# Side chains at the interface of a minibinder and Endonuclease-8

The target is Endonuclease-8 from Actinomycetes, possibly a single domain of it: MRLDAAIGKLRLAAVPEGHSIHRLAARHAELFAGDKVHAASPQGRFAEGAARLAGTVLEGTEAYGKHLLHHYAGELTLHVHLGLYGKFADGPGEPPPPVGQVRLRLTSDLHWLDLRGPTACELLTPPEVAALRERLGPTRCAPTPTRPGRTPGSPAARRRSRRCCWTSPWWPARG

The starting minibinder is: SKEELIARAEMLIRMMHAENRIEDFLIARYRAVPPGSREAERLSRMVSTIESMRERTERLLDETFAELEQ

Computed backbone of the complex, before any changes:
């Protein structure tokens, strides 16, 4: 009991500030959705994927459990799993030359974004996205971080839904 | 003991966050100096050093979690 709780607390403490996947998905959509991106892999380990992303338009983002998805025009999905140590940084304007182990750099006229140290960084087709979802099981019931303007009139019946996440054996017991 | 492993993990997490902050500071400095300058080269080497230290801290933390989960 206390050991499992302590391990879970430690793993949460290791996560960099502001790096919940939902927060990152929302942030990246705020920075880039609707924009054509430039993409590079300064460390080289994602060079082919970056080349395929370059010049495409980001259509939206999604948090699927601990997995971040960027959906681009042309049925390209960027899949990122940060693991315990992966991190993003972003900023306005033109970035200086990259330094250190940058897996992926995205830029637009207004913003840049650097990814370092992910467990996974890959491009997926729609069938591969479907396969990923199948492997991971059902998502949490939370919506994607695109914007609806939540109204206060949400039906109370939705709150009485089964909480698909509490009974699902497909969701990992990620502490 | 498990208490000793928990204390080690807490220390390693603090080290990792400190190393991350140092890395972020050095990268920000690197971005602020002229590309190709002597200062940029020095900062780039310091970034490589802090990355190596952080990677070692991360390996030790992984090992500590593995022992805790046994």

Every structure here is computed, and every statement about binding is inferred from those models rather than measured.

## Around the target's Y85 and K87

What happens if the binder's first helix takes the swap N20S? The modelled interaction gets weaker than that of the reference, the best design so far, which remains the starting sequence. Asparagine and the shorter serine both hydrogen-bond to the target's K87. Nearby, the binder's H17 moves its hydrogen bond from the backbone of target A13 to that of A14. These small shifts do not clearly explain the loss.

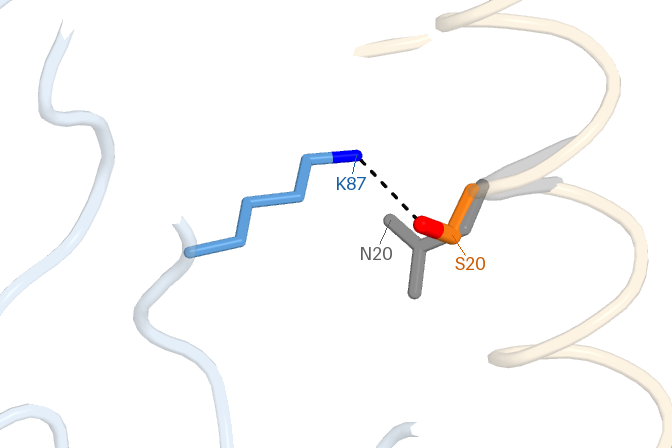
N20S beside the target's K87, with the old side chain in gray, the new one in orange and the target in blue. Here and below, any dashes link polar atoms that lie close in one sampled model; the text follows the consensus of the predictions, so the two can differ.

How about E10R in the first helix together with E58I in the second? Predicted binding is about the same, and neither swap is kept. Binder position 10 only grazes the target's L10, whichever charge it carries. Isoleucine at 58 still rests against the target's Y85 but lacks the backbone hydrogen bond that glutamate has with it, and the binder's M16 loses touch with that tyrosine.

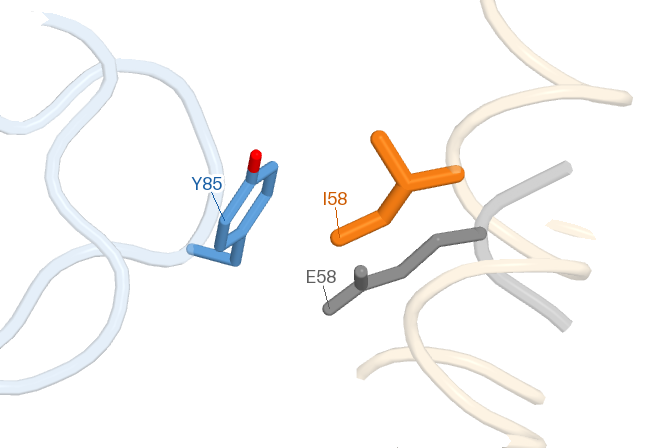
E58I next to the target's Y85.

What does an aromatic ring do at position 20, as in N20Y? This variant underperforms badly in silico and is dropped. Where asparagine hydrogen-bonds to the target's K87, tyrosine yields no reliable model of the complex, so there are no new contacts to read. One reasonable inference is that the site has too little room for the ring.

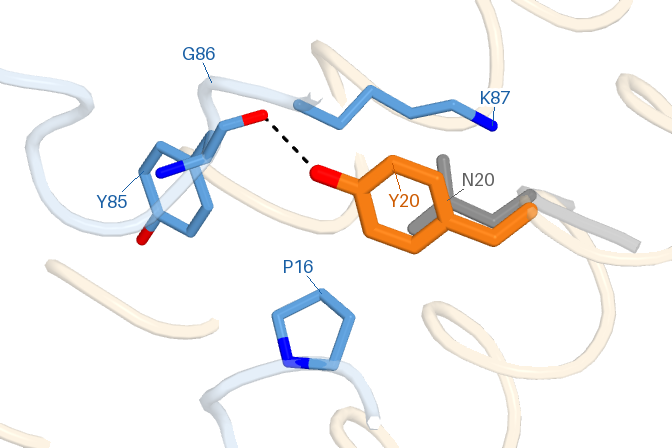
N20Y with the target's P16, Y85, G86 and K87.

Does reversing a charge with E58K make a difference? The modelled interaction holds level, so the reference stands. Lysine lies against the target's Y85 without glutamate's backbone hydrogen bond, while the binder's R54 picks up a hydrogen bond to that tyrosine's backbone. The sign of the charge at 58 seems to matter little here.

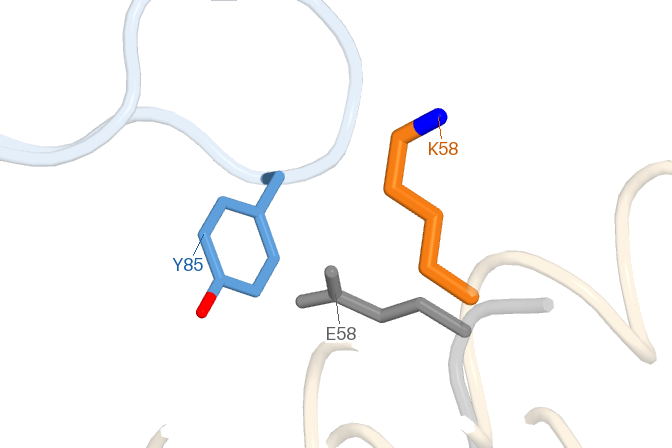
E58K alongside the target's Y85.

What if N20S is paired with R54L in the second helix? The pair is predicted to bind more tightly and becomes the reference. The binder's R54 holds a positive charge close to the target's positive K87, whereas leucine removes that charge and settles against the target's Y85. Serine at 20 keeps the hydrogen bond to K87 and adds one involving the backbone. Elsewhere, binder E58 and H17 gain hydrogen bonds to the backbones of target L84 and A14, respectively, while some packing on the target's I7, L10 and W112 is lost.

Since N20S alone underperforms, R54L appears to supply the gain, at least with serine present. The likely reason is that it trades electrostatic repulsion for nonpolar contact with an aromatic ring.

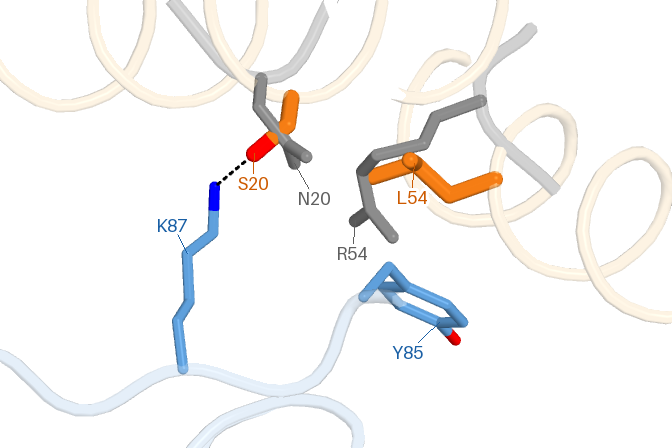
N20S and R54L with the target's Y85 and K87.

## The target's proline-rich loop and its helix

How does the new reference respond to R31Y in the first helix plus S44N in the second? The modelled interaction gets weaker, and both swaps are set aside. Tyrosine gives up arginine's salt bridge to the target's D114, along with its repulsion from the target's R116. It hydrogen-bonds to both instead and lies against target P96, V99 and W112. Asparagine at 44 meets V99 more fully than serine does and hydrogen-bonds to the backbone of target G100. Farther away, however, the binder's M16, E58 and L61 lose contacts with the target's L84 and Y85. Those losses or the missing salt bridge may be responsible, but this variant cannot separate the two swaps.

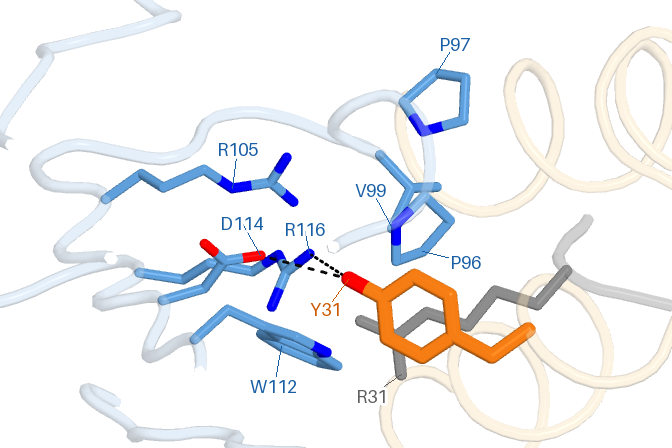
R31Y among target residues including P96, V99, W112, D114 and R116.

What would you expect from I6L, early in the first helix, combined with E51A in the second? The variant is predicted to bind far more weakly and is discarded. No trustworthy bound arrangement emerges. In the reference, binder I6 touches the target's L10. Binder E51 lies against the target's G100 and Q101, hydrogen-bonds to the Q101 backbone and forms a salt bridge with the target's R116. Alanine cannot supply those polar interactions, which makes E51A a natural suspect, although the altered branching at position 6 could also contribute.

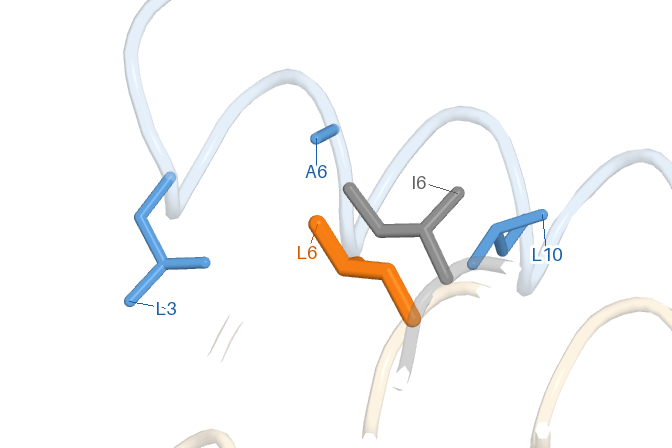
I6L near the target's L3, A6 and L10.

And what does S44N do by itself? It performs on a par with the reference in silico and is not carried forward. Asparagine again turns a glancing contact with target V99 into packing and hydrogen-bonds to the backbone of G100. The binder's Y30 and P35 also reach the target's P97, and Y30 bonds to the backbone of target P98. Added contacts need not improve a prediction, perhaps because polar groups must give up water to make them.

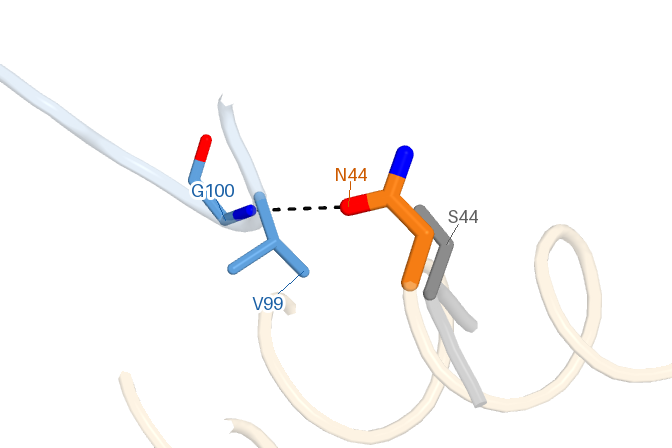
S44N beside the target's V99 and G100.

What comes of lengthening an acid in the second helix by one carbon, with D62E? The modelled interaction gets stronger, and this variant takes over as the reference. Aspartate only brushes the target's L84. Glutamate packs against it and forms a salt bridge with R11 on the target's helix, while the binder's Y30 and P35 gain contact with target P97. Because the charge is unchanged, reach is the probable explanation.

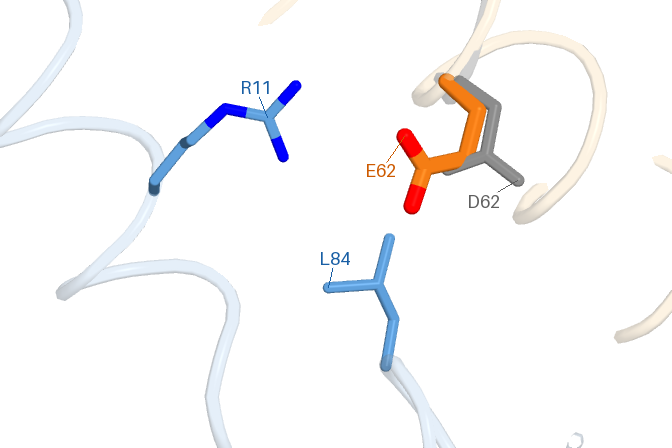
D62E with the target's R11 and L84.

## Beside the target's V99 and R116

How does I27V, which trims one carbon from a side chain in the first helix, fare? It underperforms in silico, so isoleucine stays. The binder's I27 touches both V99 and R116 of the target, but valine reaches only V99. The hydrogen bond from binder E58 to the backbone of target L84 also disappears. Arginine offers a hydrocarbon stem as well as a charge, and isoleucine's extra length may be what lets it pack there.

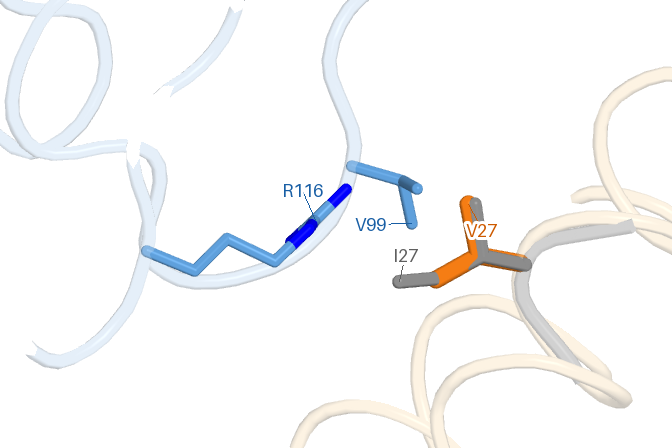
I27V next to the target's V99 and R116.

What if the same position carries an acid, through I27D? Predicted binding is far weaker, and the reference is unchanged. The binder can no longer be placed on the target with confidence. An acid near the target's R116 might look attractive, but aspartate is short, costly to bury and a poor partner for the target's V99. Together with the valine result, this suggests that the site needs nonpolar bulk.

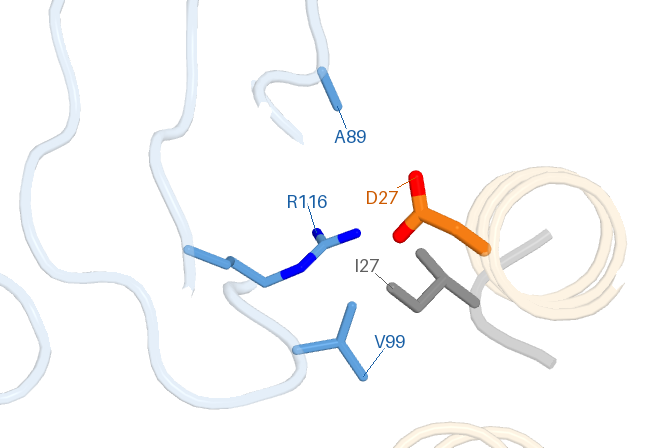
I27D with the target's A89, V99 and R116.

## The patch around the target's L84 and Y85

What follows from cutting position 58 down to a methyl group with E58A? This variant outperforms the reference in silico and replaces it. Alanine keeps the packing against the target's L84 and Y85 while giving up glutamate's hydrogen bond to the L84 backbone. The binder's P35 also loses contact with target P97.

Lost contacts do not explain a gain, so the reason must be inferred. Alanine favors helices and may fit this patch without crowding it or burying a charge. Removing the acid is probably not the whole story, since the variants with the larger isoleucine and lysine show no gain, albeit on the starting design.

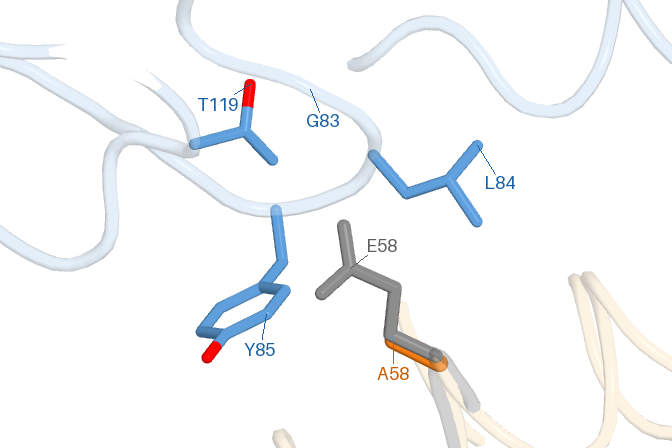
E58A amid the target's G83, L84, Y85 and T119.

Where do M16F and S20P, about a turn apart in the first helix, take the design? The modelled interaction gets much weaker, and neither is retained. Methionine spans the target's A14, L84 and Y85, whereas phenylalanine meets only L84. Proline loses serine's hydrogen bonds to target K87 and hardly reaches it. The binder's H17 slips from target A14 to the A13 backbone, and binder R31 loses its salt bridge with target D114. Proline lacks a backbone NH and may distort the helix, while the rigid phenyl ring may fit poorly. Either or both could be at fault.

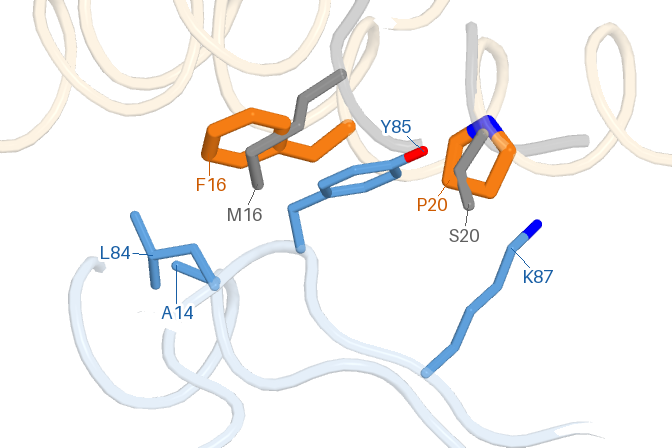
M16F and S20P with the target's A14, L84, Y85 and K87.

What about a small, branched residue at 16, with M16V alone? Predicted binding hardly moves, and the reference keeps methionine. Valine loses the contact with target A14 and only skims L84 and Y85, while the binder's F65 gains contact with A14, possibly compensating. Methionine's packing therefore looks dispensable, and its loss alone is unlikely to explain the previous variant.

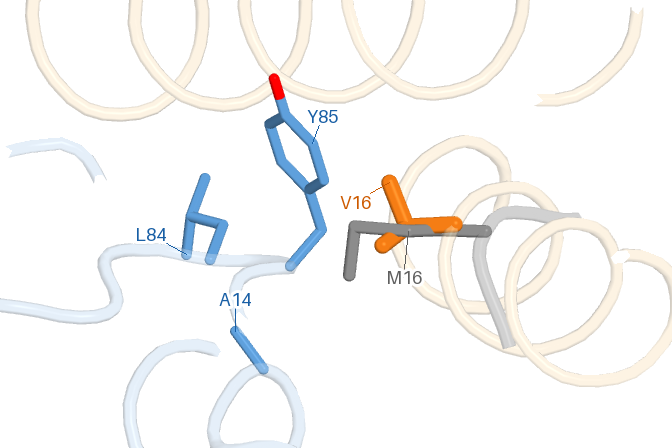
M16V near the target's A14, L84 and Y85.

## The strand bearing the target's W112 and D114

How does R31Y behave without an accompanying swap? It comes out about even in silico, so arginine remains. Both side chains lie against the target's P96 and W112. Tyrosine forfeits the salt bridge to target D114, but it removes a positive charge near the target's R105 and R116 and hydrogen-bonds to R116. Binder P35 also regains target P97. These effects plausibly cancel. As neither R31Y nor S44N hurts alone, their joint loss may arise from the combination, although R31Y is tested here on a different reference.

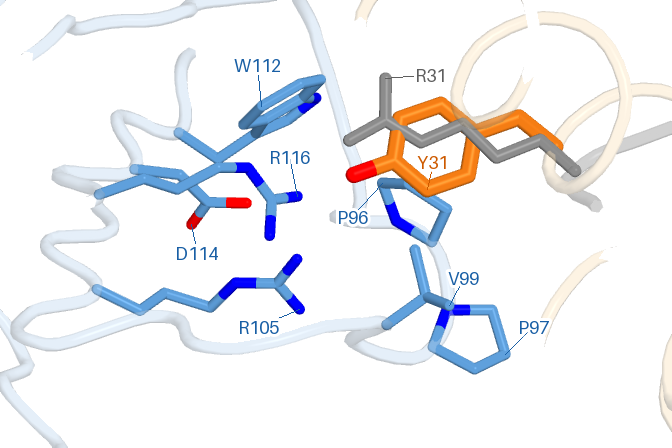
R31Y with target residues including P96, R105, W112, D114 and R116.

## The interface as a whole

The best design carries N20S, R54L, E58A and D62E. It has a confidently modelled interface and is predicted to bind far more tightly than the start.

Its sequence is: SKEELIARAEMLIRMMHAESRIEDFLIARYRAVPPGSREAERLSRMVSTIESMLERTARLLEETFAELEQ

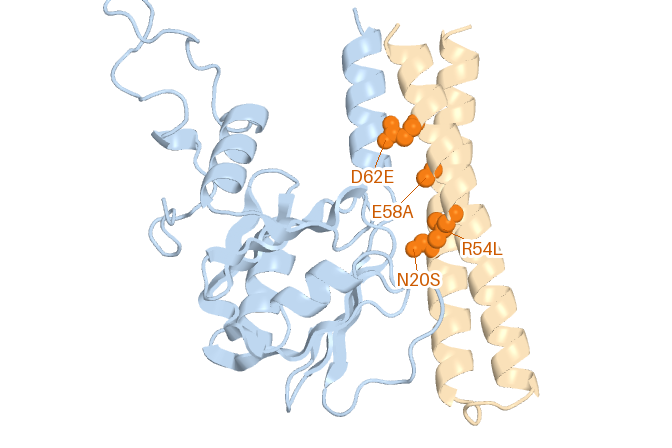
The final complex, with the target in pale blue, the binder in pale orange and the side chains that differ from the start as orange spheres.

So what does this target want from a binder? Against its L84 and Y85, the predictions favor nonpolar side chains, with leucine at binder position 54 and a small alanine at 58. Around its K87, they favor a small hydrogen-bonding residue at 20, with serine succeeding in the company of L54, and the binder's E23 and D24 supply salt bridges. Its V99 and R116 are best served by isoleucine at 27, and its R11 by an acid at 62 long enough to reach.

The final model also uses the binder's E51 against target Q101 and R116, and the binder's I6, I13, H17, F65, L68 and E69 along the target's helix, though none of these is tested alone. Binder positions 16, 31 and 44 each tolerate some change. The predictions argue against a positive charge at 54, a bulky ring at 20, and a shorter or acidic residue at 27. They also disfavor the pairings of M16F with S20P, I6L with E51A, and R31Y with S44N.